# Side-chain swaps in a minibinder against a TIGR00299 family protein

The target, a TIGR00299 family protein: MSSEVYSYLYEKILSEGALDVYTESIFMKKNRPAIKISVLCEVEDLEKFVDILILETSTFGVRYTKYNRAKIDREFREISTPYGNITVKLGYYKGSLIKVSPEYEQCKQMSKDNKVPIITIFNNINFFIQQEFKPNLLT

The starting minibinder: GSSRVFITLAYDEDDDSWELYIEYDGVEVLISVDGDEVEVEKEGDGEISDEFWEIILIFLDKIDDDDVKSQILSALIALSS

Predicted structure:
Amino acid sequence: MSSEVYSYLYEKILSEGALDVYTESIFMKKNRPAIKISVLCEVEDLEKFVDILILETSTFGVRYTKYNRAKIDREFREISTPYGNITVKLGYYKGSLIKVSPEYEQCKQMSKDNKVPIITIFNNINFFIQQEFKPNLLT
Amino acid sequence: GSSRVFITLAYDEDDDSWELYIEYDGVEVLISVDGDEVEVEKEGDGEISDEFWEIILIFLDKIDDDDVKSQILSALIALSS
């Protein structure tokens, strides 16, 4: 991130009503240079500042994916759970199943439909995934 | 609950690695992501309140990687048990 984007982001966050903003140059793991930005705000304003931070920094993968997917093959399956059917994404590396992930948005909808906290939905679905697929990590 | 939240975001654009620190109502959560590796730490007195969970979900909804979201949720649940 250039110093000009940094200054712009600082000014925009303050002008949008943050209570305070701090920026620092730091080193992250593996001695990599990084930029740290800290925001103090009212909880009611939080989503606005989250949007600003993510859209302006392209953090959290907000950009339309440019990932090189050549290393992991993907497959989708539907499984039955006590909360309904859910789609899981199976990731393979060199023919071995290494990853199984439930679709987050479906977990969120199940939470609403069943009036159960999303954490409870997610934990139960992960239990069914481990029983059904038993994915292996590379050794 | 508190009317204020403090957040810190640190990121490395080249390696797709980032850290998110949230302090709300005396409880602190640090989420560190380096590619597919996720680490979560919790400090402070008390449990992650329902209000704090809503704050965390605001961030999770913006993450474009379902695997990372799932790992963060699993780690937070483990810390809450």

All structures and binding effects described here were predicted, not measured.

## 1. Leu60 to Phe

Swapping Leu60 to Phe, in the binder's first helix, left the ranking essentially unchanged. The ring lay against target Tyr104, which leucine had only grazed, but binder Asp61 lost its hydrogen bond to that tyrosine, perhaps cancelling the gain.

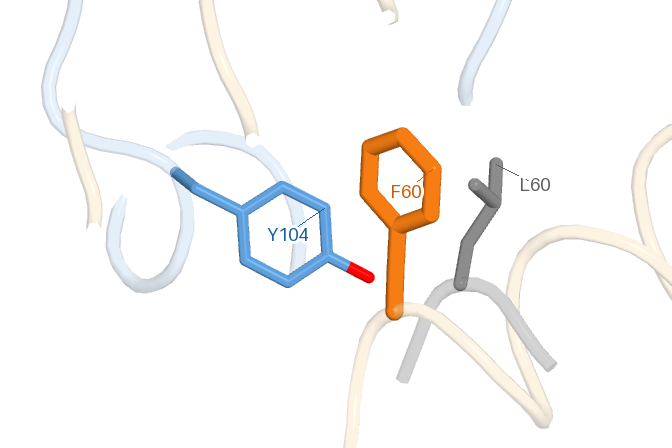
Leu60 to Phe beside target Tyr104, with the old side chain gray, the new one orange and the target blue. The close-ups each come from a single predicted structure, whose polar contacts are dashed; the description keeps to bonds found in a majority of the models.

## 2. Glu39 to Arg, Leu57 to Arg, Asp67 to Glu

This mutant ranked about level with the starting design. Arg39 replaced a salt bridge to target Lys29 with a like-charge pairing, while Glu67 formed a bridge to target Lys99. Arg57 still touched target Ile118. The electrostatic changes may have offset each other.

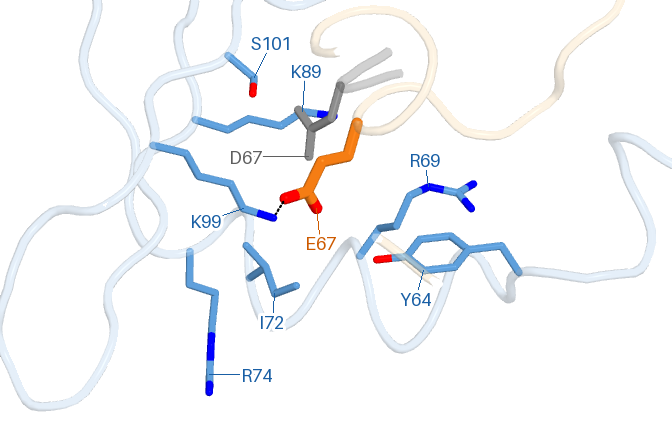
Asp67 to Glu near target Arg74, Lys89 and Lys99.

## 3. Val5 to Leu, Glu13 to Asp, Leu79 to Tyr

The mutant underperformed in silico and could not be placed reliably on the target. Val5, in the binder's first strand, had made backbone hydrogen bonds with target Cys41 and nestled against target Val43 and Leu46. Glu13 had touched target Met1, whereas Leu79 had no steady partner. No single swap could be blamed.

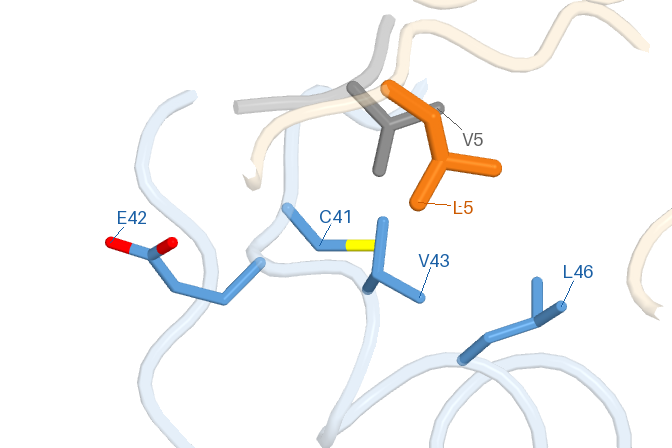
Val5 to Leu beside target Cys41, Val43 and Leu46.

## 4. Arg4 to Ala, Val5 to Phe, Thr8 to Val

These first-strand swaps ranked far worse, leaving the pose uncertain. Arg4 had rested on target Leu19, and Thr8 had hydrogen-bonded to target Ser38, which a valine side chain cannot do. Phenylalanine may also have crowded the space Val5 occupied.

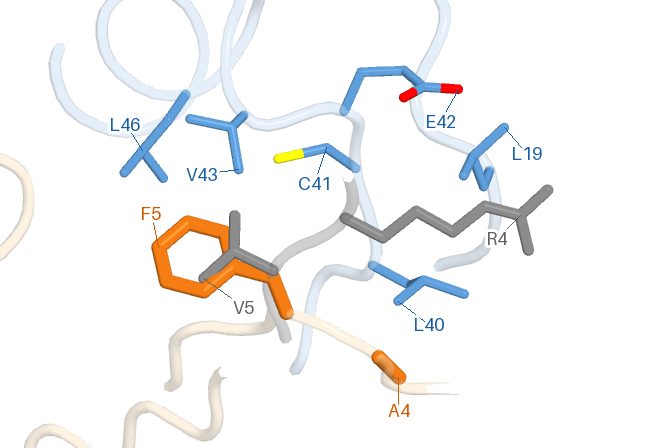
Val5 to Phe and Arg4 to Ala near target Leu19, Val43 and Leu46, with the mutant overlaid on the earlier pose.

## 5. Phe59 to Tyr

With Phe59 to Tyr alone, the modelled interface deteriorated sharply, and no dependable pose emerged. This first-helix ring had sat against target Leu46, Val50 and Phe60. Tyrosine adds only a hydroxyl, but burying one without a hydrogen-bond partner is costly, a plausible problem on this hydrophobic patch.

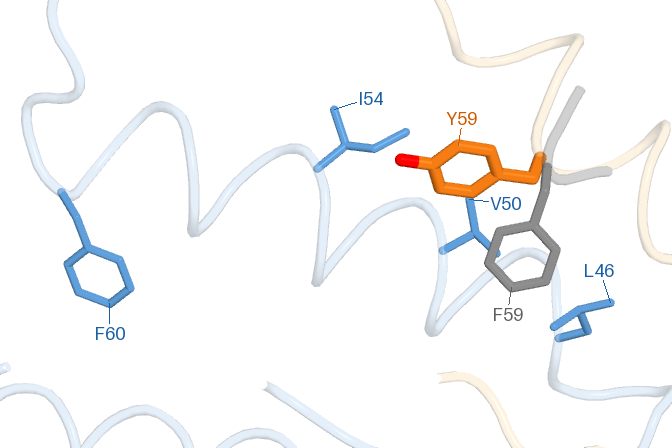
Phe59 to Tyr among target Leu46, Val50, Ile54 and Phe60.

## 6. Thr8 to Ser

Thr8 to Ser outperformed the starting design in silico and became the running best. Serine kept both the contact with target Lys36 and the hydrogen bond to target Ser38. Threonine's methyl was apparently dispensable, though the contacts did not reveal why removing it helped.

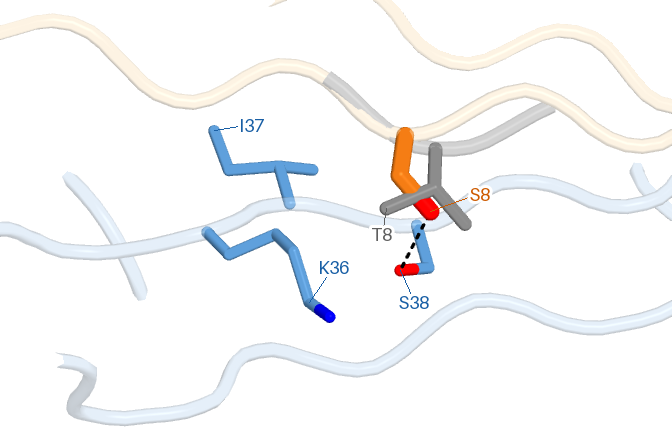
Thr8 to Ser facing target Lys36 and Ser38.

## 7. Ser8 to Ala

Ser8 to Ala ranked worse than the running best. Alanine still touched target Lys36 and Ser38 but lost the hydrogen bond to the latter. Together with the previous mutant, this suggested that the hydroxyl mattered, beyond small size alone.

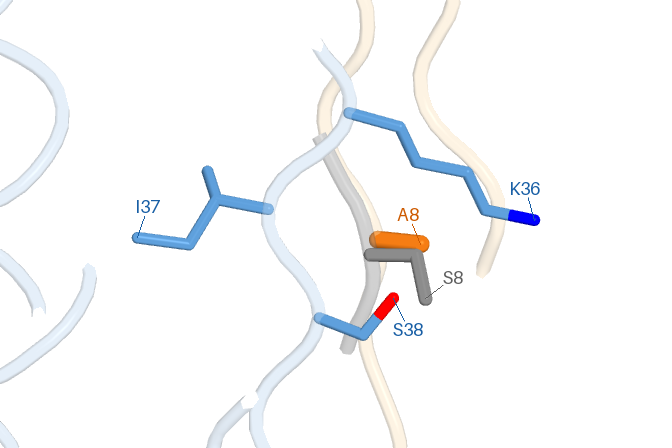
Ser8 to Ala facing target Lys36 and Ser38.

## 8. Ser8 to Phe, Glu19 to Gln, Leu60 to Val

The modelled interface deteriorated in this mutant. Gln19 and Val60 preserved contacts with target Met28 and Tyr104, respectively, while Phe8 gave up the hydrogen bond to target Ser38. That loss echoed the alanine result, although the other swaps may have contributed.

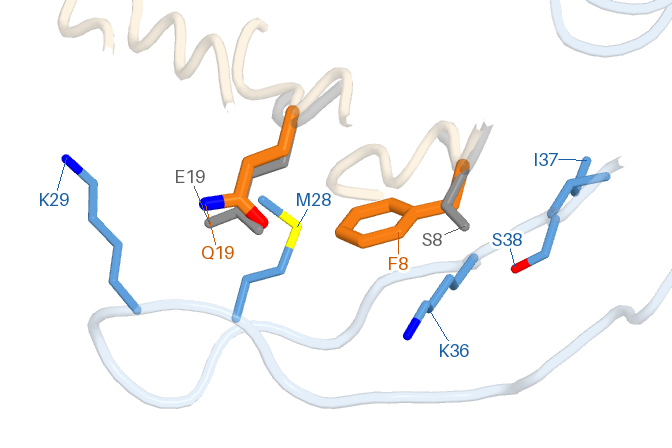
Ser8 to Phe and Glu19 to Gln near target Met28, Lys36 and Ser38.

## 9. Ile7 to Ser, Trp18 to Phe, Ile77 to Val

This combination underperformed in silico. Ser7 maintained backbone pairing with target Val39 but lost isoleucine's hydrophobic contacts with target Val39 and Leu46. Phe18 and Val77 kept their partners and newly reached target Val62 and Asn123, respectively, making position 7 the likeliest cause.

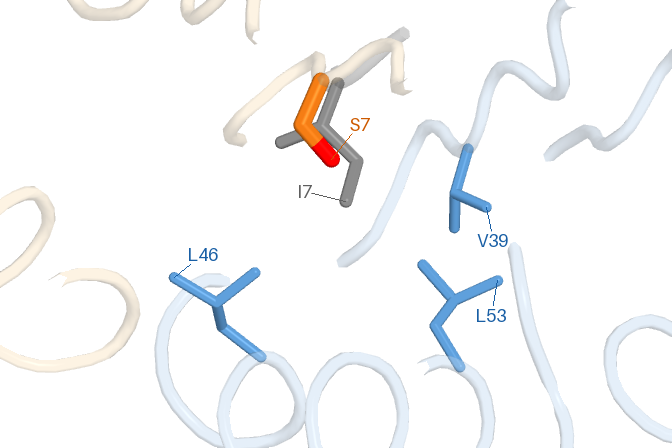
Ile7 to Ser near target Val39, Leu46 and Leu53.

## 10. Val5 to Asn, Ala10 to Glu, Ile55 to Val

The mutant ranked far worse, and its placement was unreliable. Val5 and Ile55 had both leaned on target Val43 and Leu46, so making one polar and shortening the other may have weakened a shared hydrophobic cluster. Glu10 also brought bulk and charge where alanine had met target Met28 and Lys36.

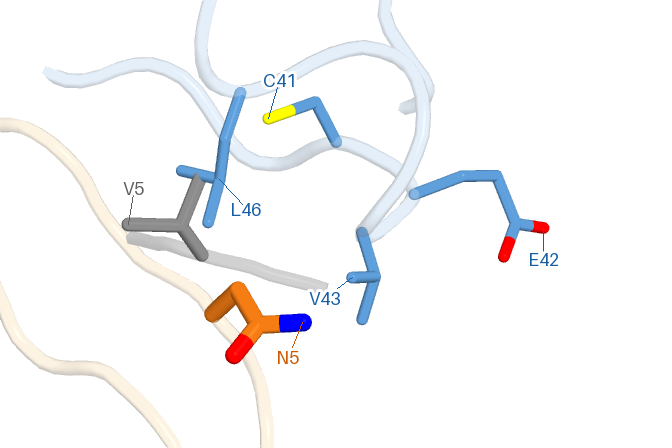
Val5 to Asn beside target Cys41, Val43 and Leu46.

## 11. Arg4 to His, Ile7 to Leu, Ile63 to Val

Together these swaps ranked worse. His4 still touched target Leu19 and added target Glu42, but Val63 no longer held target Phe60. Leu7, like serine before it, kept the backbone pairing yet lost side-chain contact with target Val39 and Leu46, hinting that shape mattered as well as hydrophobicity.

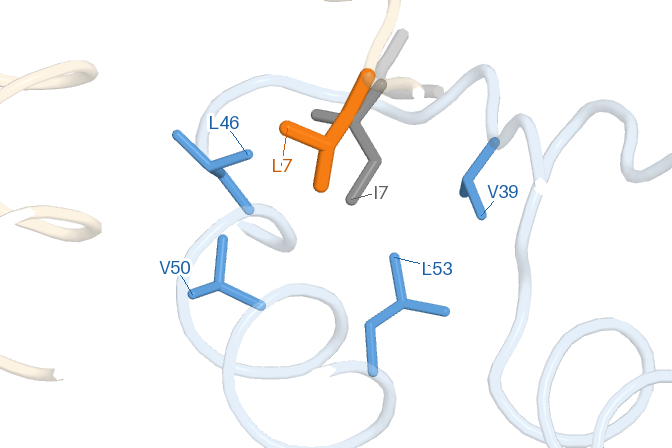
Ile7 to Leu near target Val39, Leu46 and Val50.

## 12. Leu57 to His

The modelled interface improved with Leu57 to His, which joined Ser8 in the running best. This first-helix position traded contact with target Ile118 for contact with target Lys108. A compact polar ring may have suited the lysine's surroundings better, though that exchange did not clearly explain the gain.

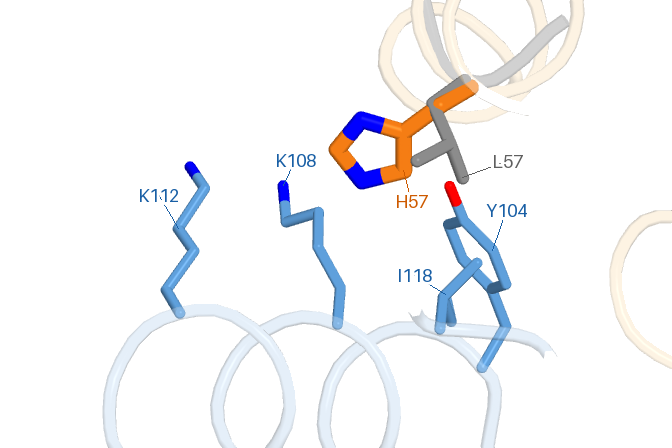
Leu57 to His among target Tyr104, Lys108 and Ile118.

## 13. Ser32 to Glu

Ser32 to Glu made no appreciable difference to the ranking. Neither side chain at this third-strand position engaged the target steadily. Binder Asp12 gained a salt bridge to target Arg32, without evident benefit.

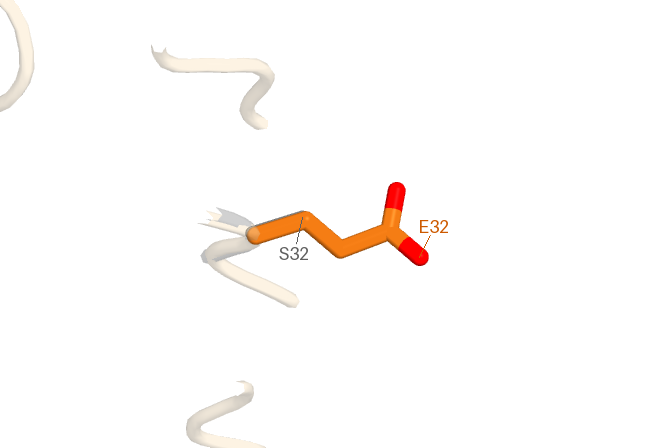
Ser32 to Glu, with the old binder overlaid on the new pose and no target residue near enough to draw.

## 14. Arg4 to Gly

On its own, Arg4 to Gly underperformed badly in silico. Contact with target Leu19 vanished, and glycine merely brushed target Cys41 and Glu42. Its flexibility may also have loosened the strand. The earlier alanine and histidine mutants had fared poorly too, but only this one isolated the position.

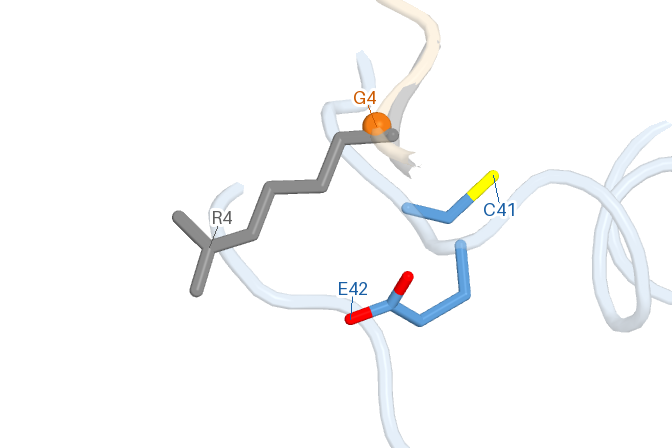
Arg4 to Gly near target Cys41 and Glu42, with the old binder overlaid on the new pose.

## 15. Asp50 to Glu

The ranking held steady with Asp50 to Glu. Aspartate had no regular target partner at this first-helix position, and the longer glutamate only skimmed target Pro117, consistent with a peripheral site.

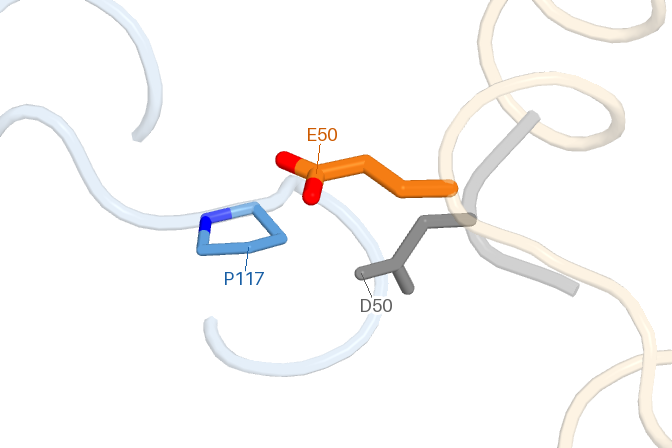
Asp50 to Glu near target Pro117.

## 16. Ser17 to Ala, Ser32 to Glu, Lys62 to Arg

This mutant ranked better, and all three swaps entered the running best. Ala17 settled against target Arg32, which serine had scarcely reached, and binder Glu32 now formed a salt bridge with target Lys29. Arg62 preserved lysine's bridges to target Glu47 and Asp51 and lay along Glu47 rather than Val50. Since Ser32 to Glu alone had been neutral, the gain probably needed at least one of its companions.

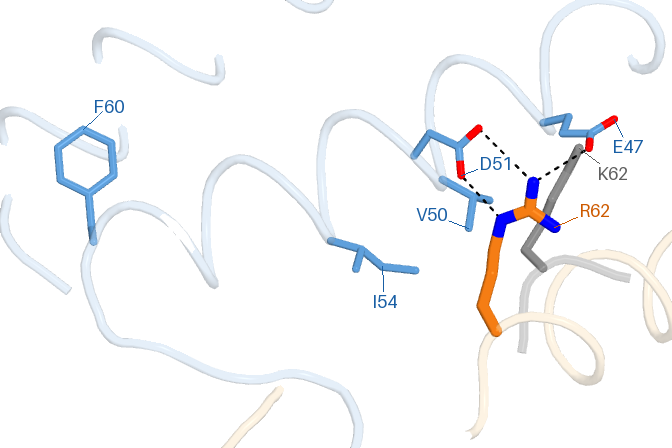
Lys62 to Arg beside target Glu47, Asp51 and Ile54.

## 17. Val5 to Leu, Asp34 to Trp, Asp64 to Glu

The modelled interface deteriorated greatly here. Trp34 lay against target Met28, Lys29 and Arg32 but sacrificed aspartate's salt bridges to target Lys30 and Arg32, plausibly a poor trade on a basic patch. Glu64 lost contact with target Thr65. Leu5 retained valine's contacts, so its share of the decline was unclear.

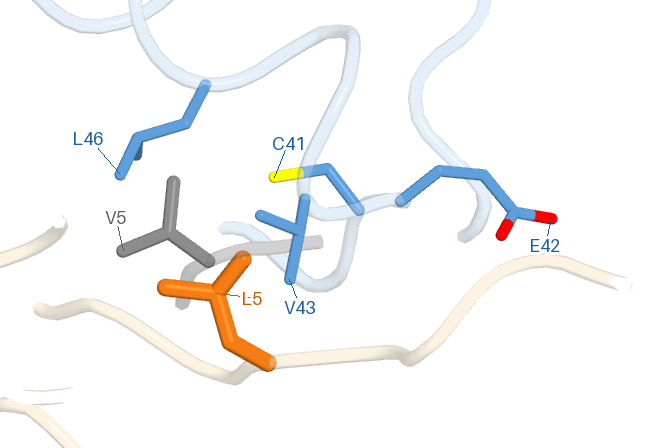
Val5 to Leu against target Cys41, Val43 and Leu46.

## 18. Ser80 to Asn

Ser80 to Asn ranked on a par with the running best. Near the binder's C-terminus, serine had only glanced off target Ile119, and asparagine found no lasting partner, so little seemed to be at stake.

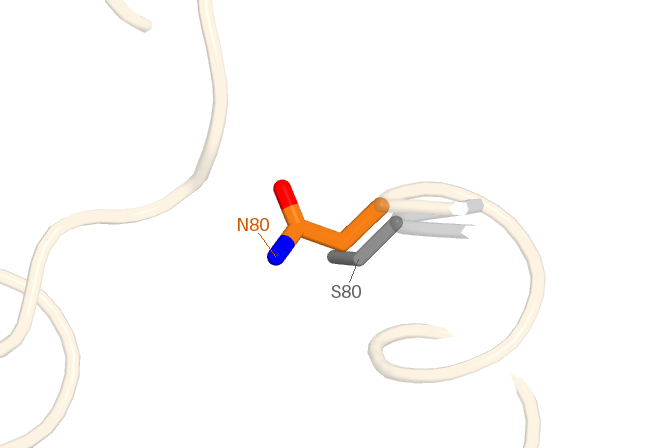
Ser80 to Asn, with the old binder overlaid on the new pose and the target too distant to draw.

## 19. Tyr24 to Arg

Tyr24 to Arg underperformed in silico. The second-strand tyrosine had covered target Val43, which arginine hardly reached. A flexible, charged chain was probably a poor substitute for a flat ring over this hydrophobic residue.

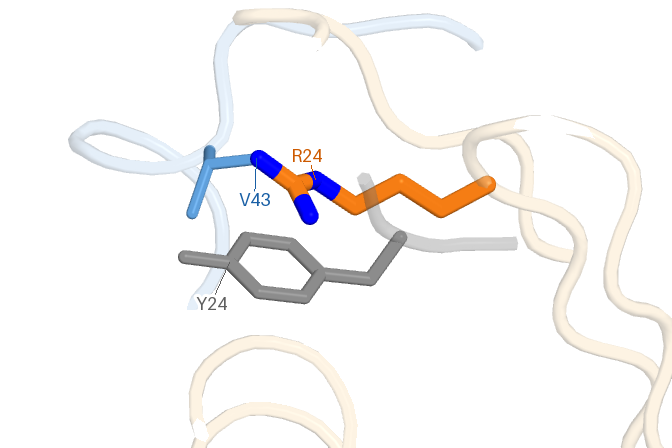
Tyr24 to Arg beside target Val43.

## The final design

Mutant 16 was the overall best, carrying Thr8 to Ser, Ser17 to Ala, Ser32 to Glu, Leu57 to His and Lys62 to Arg. It ranked far better than the start, with a confidently predicted interface.

Its sequence: GSSRVFISLAYDEDDDAWELYIEYDGVEVLIEVDGDEVEVEKEGDGEISDEFWEIIHIFLDRIDDDDVKSQILSALIALSS

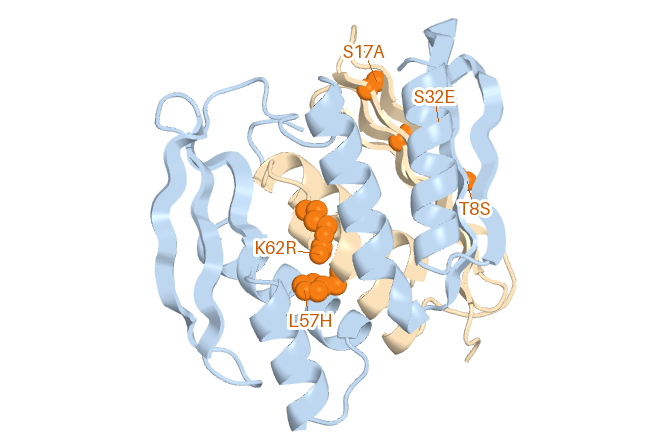
The final complex, with the target pale blue, the binder pale orange and the changed side chains as orange spheres.

## What this target wants

The predictions favored a binder strand paired through its backbone with target Ile37, Val39 and Cys41. Along it, they preferred Arg4 against target Leu19 and a small hydroxyl-bearing residue at position 8 for target Ser38. Branched Val5 and Ile7 also appeared preferable, although they were changed only in combinations.

The hydrophobic surface of target Val43, Leu46 and Val50 was served by binder Tyr24, Ile55, Ile58 and especially Phe59. Around it, the best model matched charges: binder Arg62 faced target Glu47 and Asp51, while binder Asp12, Asp15, Glu32, Asp34 and Glu39 faced target Lys29, Lys30 and Arg32. Histidine beat leucine at binder position 57, ending up against target Tyr104.

The predictions argued against glycine at binder position 4, losing the hydroxyl at 8, adding one at 59, arginine at 24 and, less certainly, trading Asp34's salt bridges for bulk.